# Reading a nanobody interface, swap by swap

Our target was a TlpA family protein disulfide reductase from Aquimarina.

Target sequence: MKIKFLPYVLFLVTFLSNAQTNNTALKVGDEFPYFELETIDGHTVTSDDIRGKLVFFNLWFIHCKPCIDELPELNTLKDHYEDDVIFISATFENESDVKQFLLHTKFNFEYIATDAGPFLKNQIGNISYPKNFIIDYDGTIKAIKGGLPVKTVTTLDNKIVKKKSDYTYFARYLDDLINY

Starting nanobody, numbered sequentially along its chain: QVQLVESGGGLVQTGGSLRLSCAASGRTSDIYYMGWFRQAPGKEREFVSSIKFSIDLKFYANSVKGRFTISRDNAKNTVYLQMNSLKAEDTAVYYCAAATEKISPFFPEEEYDYWGQGTQVTVSS

Predicted structure:
Amino acid sequence: MKIKFLPYVLFLVTFLSNAQTNNTALKVGDEFPYFELETIDGHTVTSDDIRGKLVFFNLWFIHCKPCIDELPELNTLKDHYEDDVIFISATFENESDVKQFLLHTKFNFEYIATDAGPFLKNQIGNISYPKNFIIDYDGTIKAIKGGLPVKTVTTLDNKIVKKKSDYTYFARYLDDLINY
Amino acid sequence: QVQLVESGGGLVQTGGSLRLSCAASGRTSDIYYMGWFRQAPGKEREFVSSIKFSIDLKFYANSVKGRFTISRDNAKNTVYLQMNSLKAEDTAVYYCAAATEKISPFFPEEEYDYWGQGTQVTVSS
């Protein structure tokens, strides 16, 4: 009676110790979390669908001004790299609200995942938006970047203006991985 | 122009398997996406699966994901649909389709330029 009871207790403890908690921030070199996400029009994208491929993974939401402001450059990035890199975005916004938003806003990613609140909370954790992950062929995170940085530029008439970086800010990380 | 010819349809019992083939000919170097749609009697044609040739990226409707597998051969002129665990609901005419341009997300059928004649798949109970 003692022997049979002890193995069950040890097995249950080891199960609980491997529970789905990711309370530490993701960092470069970590494996990107497993996902199974619903996309616009009711389709699904999973970690298995992107296995062995380079991925640009964007986190955004509708009222995130810097998220929306970077979309034209993200679309340009996708147009240049779509034959080498998979482009995925995810938001906690529901499908209906996202579809309505996209009637007036271009976002050309192959996968636009919606209703991703549980994934964002439990697998990604607390982050600032936008957040962009570049994921290597083996599923490890190679870069974690916020939105496009704003640069200060002096004009020919000596005025100081702010200029948002373009898609090449991200492209260098992709080029290093594709050419390697 | 591109011509598409499907084969491999037939009658199969529930739980069975079939493998569809789609052979492309003509200007096949222009193909960007190739895939499968299906139409059951009295229903609209619906997306089943597609593959993006440049990166070998595979797409599936939720109703078939996990049961169907799209693939292509090394010559890149033939696309296959392996259909496992077939259900009565899979009974339809299956159409091969090809797009020679980038298409919108989620595979609207109107963006596919070329279509095969279709092959019947019948899943009997």

Every structure here was predicted, and every verdict on binding was computed from those structures rather than measured.

## 1. Position 102

We began in the binder's CDR3, with K to A at position 102. The lysine lay against the target's E82 and formed a salt bridge with it.

The variant scored far below the starting design, and no reliable bound arrangement emerged. Alanine has neither charge nor reach, so the missing salt bridge was the likely cause.

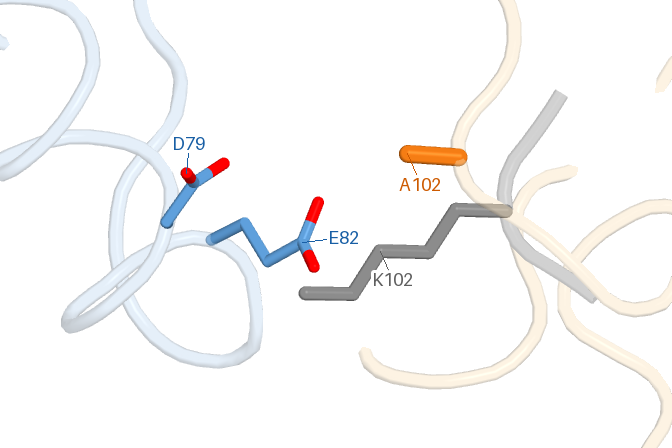
K to A at position 102 near the target's D79 and E82, with the old side chain gray, the new one orange and target residues blue. The close-ups each come from a single predicted structure, whose polar contacts are dashed; the description keeps to bonds found in a majority of the models.

## 2. Position 106

Next came F to Y at position 106, a CDR3 ring resting against the target's I40, D41 and H43.

This swap was predicted to be tolerated, with no real gain. Tyrosine kept I40 and D41 but lost H43, while the binder's P105 settled against the target's E110. The added hydroxyl apparently found nothing useful to do, and we kept the starting design.

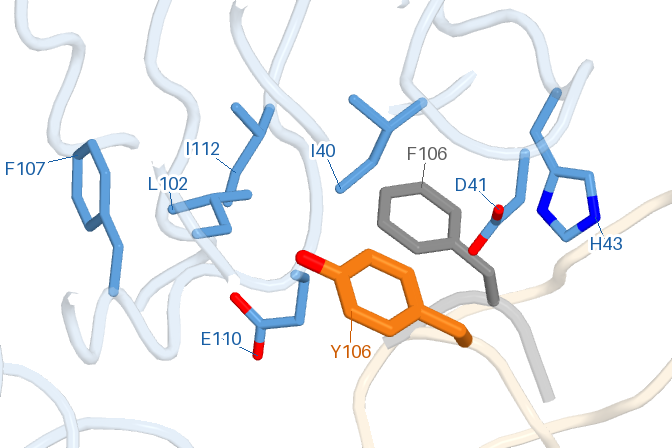
F to Y at position 106, with the target's I40, D41 and H43.

## 3. Position 52

In CDR2, consider K to T at position 52. This lysine bridged to the target's E82 and E110 and hydrogen-bonded to the backbone of E82, though it also sat near the positive K78.

The variant ranked far worse and could not be placed with confidence. Short, neutral threonine presumably gave up attractions that mattered much more than the repulsion it relieved.

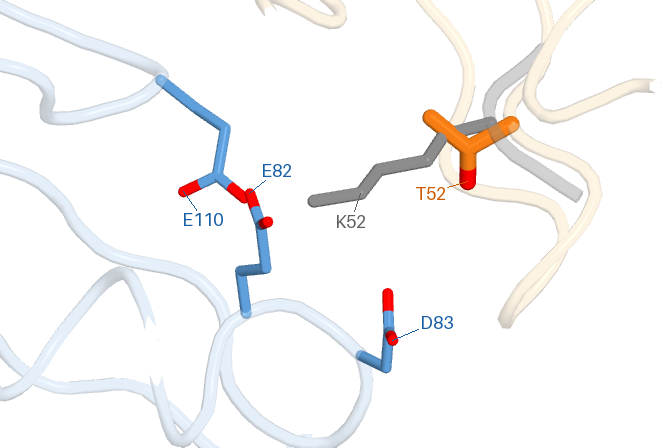
K to T at position 52, laid onto the earlier pose beside the target's E82, D83 and E110.

## 4. Positions 32 and 57

Here two swaps came together: Y to L at position 32 and L to V at position 57. The CDR1 tyrosine touched and hydrogen-bonded to the target's D83; the CDR2 leucine leaned on the target's I86.

The pair was predicted to be severely damaging, leaving the binding mode uncertain. Leucine cannot supply that hydrogen bond, and valine may have fallen short of I86. Either could have been responsible.

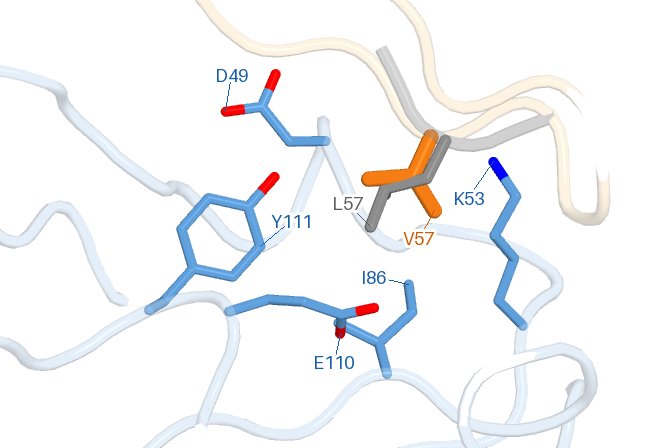
L to V at position 57, with the target's K53, I86 and Y111.

## 5. Position 57

What about L to W at position 57, alone? The leucine made a hydrophobic contact with I86, on a target strand.

Tryptophan scored far below the starting design, with no dependable placement. It is also hydrophobic, so its bulk and shape were the more plausible problem.

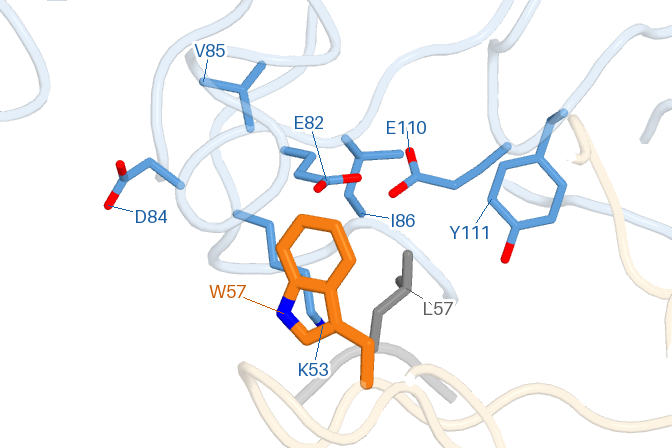
L to W at position 57, with the target's K53, I86 and Y111.

## 6. Position 55

Nearby in CDR2 was I to K at position 55. The isoleucine nestled against the target's K53, D83, D84 and V85.

This ranked far worse, and the complex became uncertain. Those aspartates might seem to invite a lysine, but the site may have needed a compact, nonpolar shape, and the target's K53 could have repelled the charge.

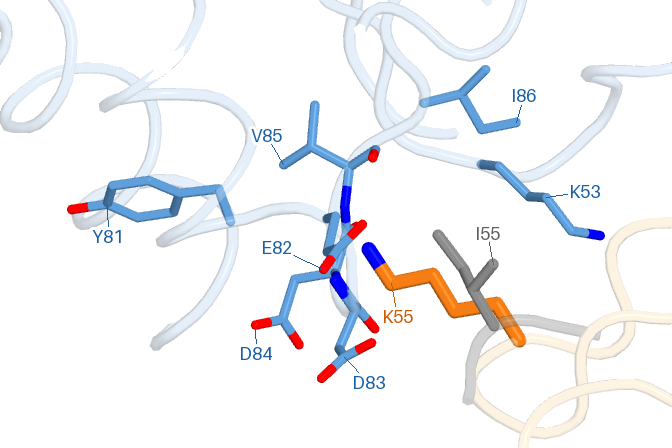
I to K at position 55, laid onto the earlier pose among the target's K53, D83, D84 and V85.

## 7. Positions 105 and 106

Back in CDR3, we had P to S at position 105 with F to D at position 106. The proline grazed the target's F109 and E110, and the phenylalanine covered I40, D41 and H43.

The variant scored level with the starting design and was set aside. Serine brushed the target's D41, F109 and E110, while aspartate only skimmed D41. The ring's contacts therefore looked dispensable, at least alongside this serine.

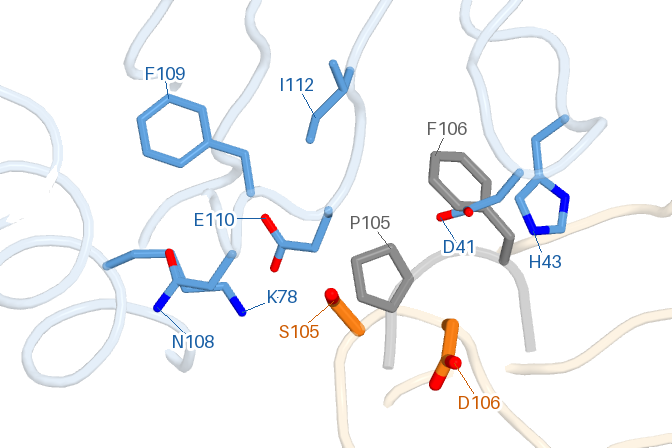
P to S at position 105 and F to D at position 106, with the target's D41, H43, F109 and E110.

## 8. Positions 54 and 57

This variant combined S to N at position 54 with L to R at position 57. The CDR2 serine hydrogen-bonded to the target's D83, and the leucine met I86.

Together they were predicted to be highly damaging, and no trustworthy complex resulted. A charged arginine beside hydrophobic I86 and positive K53 was a reasonable suspect, but asparagine's share could not be separated.

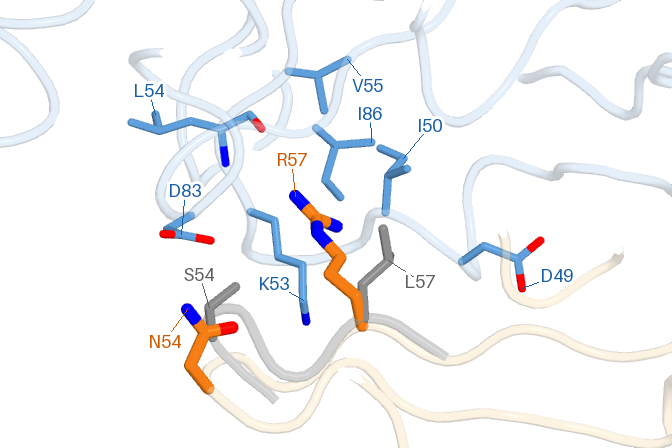
S to N at position 54 and L to R at position 57, laid onto the earlier pose near the target's K53, D83 and I86.

## 9. Positions 57 and 106

Now take L to I at position 57 with F to V at position 106. The leucine touched the target's I86; the phenylalanine touched I40, D41 and H43.

The ranking hardly moved, so the starting design stayed. Isoleucine held I86 and also reached the target's Y111, and the binder's I55 gained a backbone hydrogen bond to the target's K53. Valine made no lasting contact. Preserving leucine's size and aliphatic character probably kept position 57 comfortable.

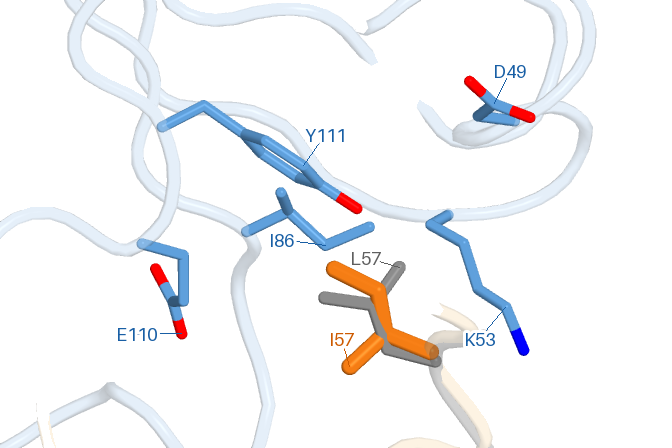
L to I at position 57, with the target's K53, I86 and Y111.

## 10. Position 105

Then came P to R at position 105, where proline only brushed the target's F109 and E110.

The variant scored above the starting design and became our working design. Arginine itself merely grazed the target's I40 and D41. However, the binder's S104 now met the target's N108, and the binder's F107 met D41. Removing the rigid proline may have let CDR3 settle differently, perhaps helped by a positive charge near acidic D41.

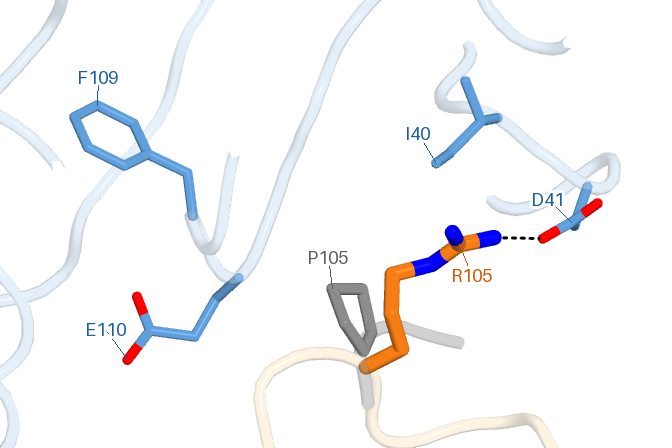
P to R at position 105, with the target's I40, D41, F109 and E110.

## 11. Positions 56 and 57

In CDR2, D to P at position 56 accompanied L to Y at position 57. The aspartate had only slight contact with the target's K53, while the leucine rested on I86.

This ranked far worse than the working design, with no convincing bound structure. Tyrosine may have been too bulky, echoing tryptophan, or proline may have distorted the loop.

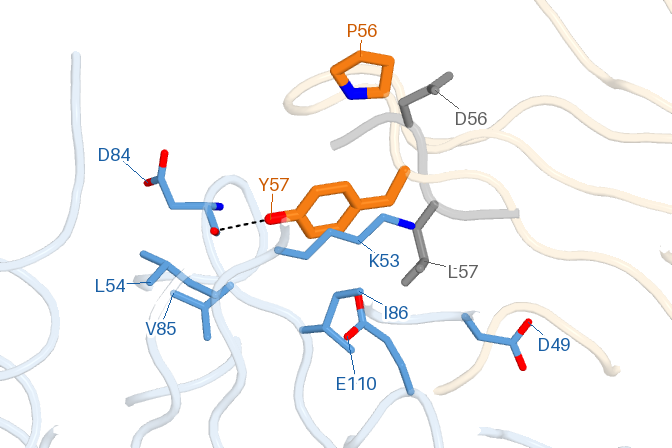
D to P at position 56 and L to Y at position 57, with the target's K53 and I86.

## 12. Positions 54 and 104

Here we had S to Y at position 54 and S to Y at position 104. The first serine hydrogen-bonded to the target's D83; the second touched the target's N108.

The pair was predicted to be tolerated but offered no advantage, and was not kept. Y54 still touched D83, without the hydrogen bond. Y104 spread across the target's K106, F107 and N108, hydrogen-bonding to that F107's backbone. A gain may have offset a loss, or neither mattered much.

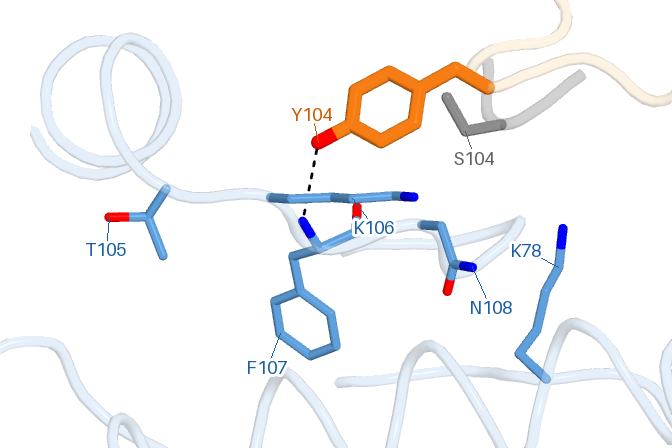
S to Y at position 104, with the target's K106, F107 and N108.

## 13. Position 107

Next was F to Y at position 107 of the binder, a CDR3 ring lying against the target's D41 and H43.

This was predicted to be advantageous and became the working design, with R105 retained. Tyrosine preserved both contacts and added a hydrogen bond to D41, the likely source of the gain, since a hydroxyl pairs well with a carboxylate. Elsewhere, the binder's L57 reached the target's K53, and S104 eased away from the target's N108.

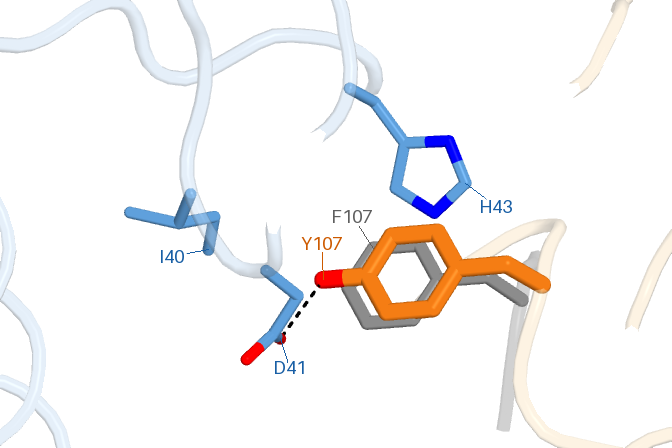
F to Y at position 107, with the target's I40, D41 and H43.

## 14. Positions 56 and 107

We then paired D to W at position 56 with Y to W at position 107. The aspartate skimmed the target's K53; the tyrosine touched D41 and H43 and hydrogen-bonded to D41.

The variant scored below the working design and was dropped. W107 kept those interactions and added the target's I40, while W56 still only skimmed K53. The binder's L57 lost its K53 contact, but the contacts did not clearly explain the decline.

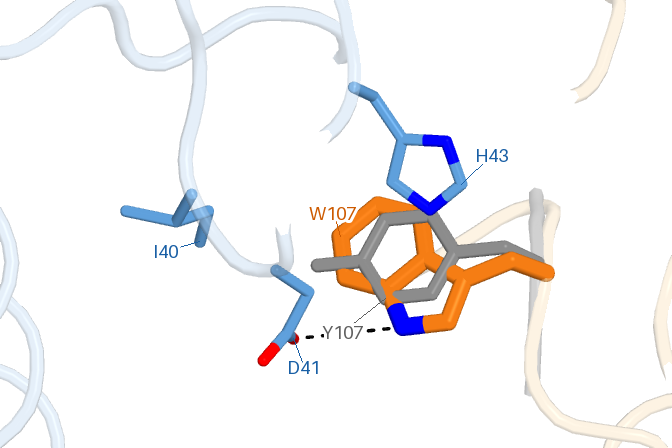
Y to W at position 107, with the target's I40, D41 and H43.

## 15. Positions 106 and 113

F to Y at position 106 returned, now with D to N at position 113. By this stage the phenylalanine lay against the target's H43 and Y111; the CDR3 aspartate had no persistent target contact.

The combination ranked better, and both swaps entered the working design. Y106 touched H43 and hydrogen-bonded to it, N113 stayed clear of the target, and L57 lost its contact with the target's K53. The same tyrosine had been neutral earlier, so the altered loop may have positioned it better. Alternatively, shedding a negative charge may have helped near an acidic surface. Neither swap could claim the credit alone.

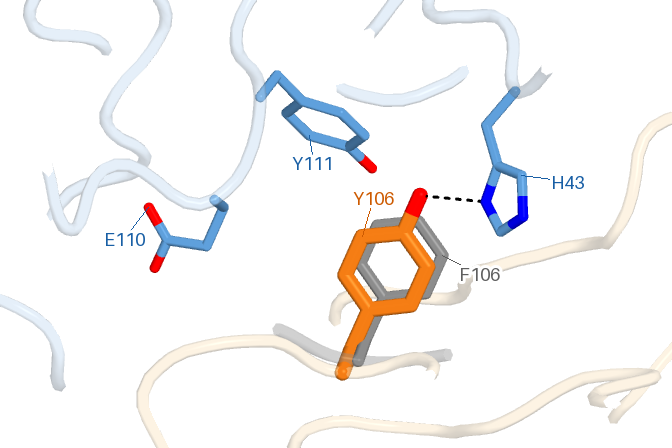
F to Y at position 106, with the target's H43, E110 and Y111.

## 16. Position 55

Consider I to N at position 55, where isoleucine now sat against the target's D83 and D84.

Asparagine scored far below the working design. It made a backbone hydrogen bond to the target's K53 but gave up the aspartate contacts. The binder's F47 lost the target's H43, and Y106 lost its hydrogen bond there. New contacts, from N62 to the target's T44 and Y106 to its Y111, did not compensate. As with lysine, a polar side chain seemed a poor substitute for isoleucine's nonpolar shape.

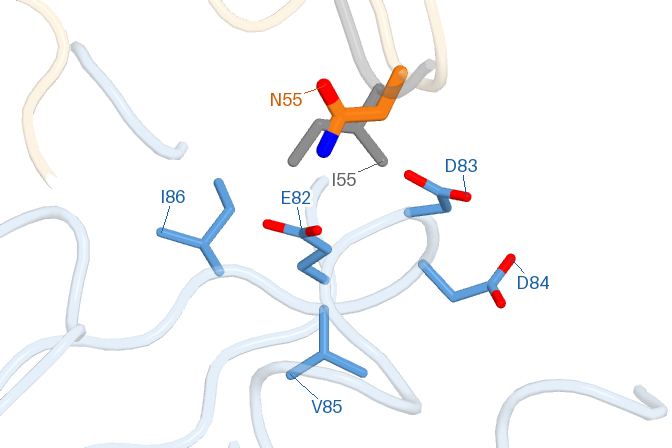
I to N at position 55, with the target's D83, D84 and V85.

## 17. Position 104

In CDR3 we had S to T at position 104, where serine lightly touched the target's N108.

The ranking was essentially unchanged, and the working design stood. Threonine sat more firmly against N108, presumably through its extra methyl group, but this contact appeared to count for little.

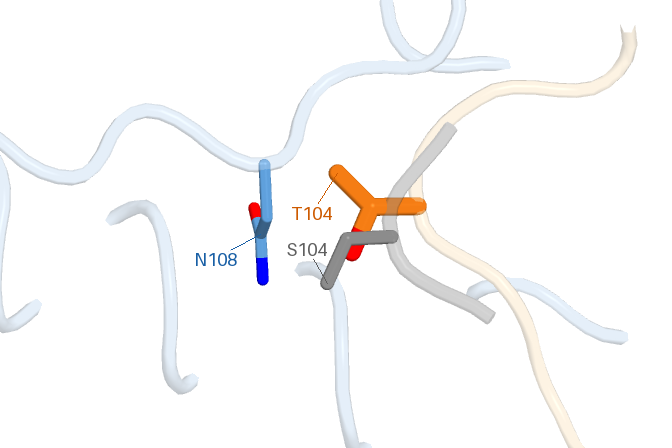
S to T at position 104, with the target's N108.

## What this target wants

The best design came from variant 15 and ranked far better than the start, with a confidently predicted interface. It carried P to R at position 105, F to Y at positions 106 and 107, and D to N at position 113.

Final sequence: QVQLVESGGGLVQTGGSLRLSCAASGRTSDIYYMGWFRQAPGKEREFVSSIKFSIDLKFYANSVKGRFTISRDNAKNTVYLQMNSLKAEDTAVYYCAAATEKISRYYPEEEYNYWGQGTQVTVSS

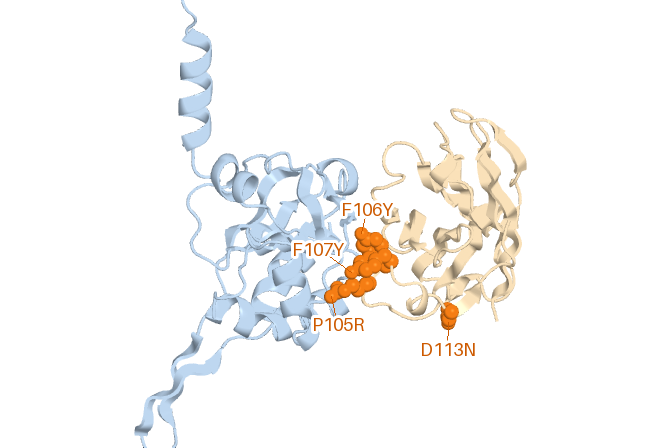
The whole final complex, with the target pale blue, the binder pale orange and the side chains that differ from the start as orange spheres.

The predictions favored long, positive side chains at binder positions 52 and 102, where lysines converged on the target's E82, with K52 also reaching E110. They favored isoleucine at 55, against the target's D83 and D84, and leucine or isoleucine at 57, against I86.

In CDR3, they favored arginine at 105, which ultimately hydrogen-bonded to the backbone of the target's F107, and tyrosine at 107, bonded to the target's D41. Tyrosine at 106, bonded to the target's H43, was favored together with N113, although positions 106 and 104 both accepted varied side chains.

The framework also took part, though it was never varied: F47 met the target's H43, N62 hydrogen-bonded to G42 and T44, and K65 formed a salt bridge with D49.

What the predictions disfavored was replacing either of K52 and K102 with a short, neutral residue, putting a polar or charged side chain at 55, or straying from leucine's size and character at 57.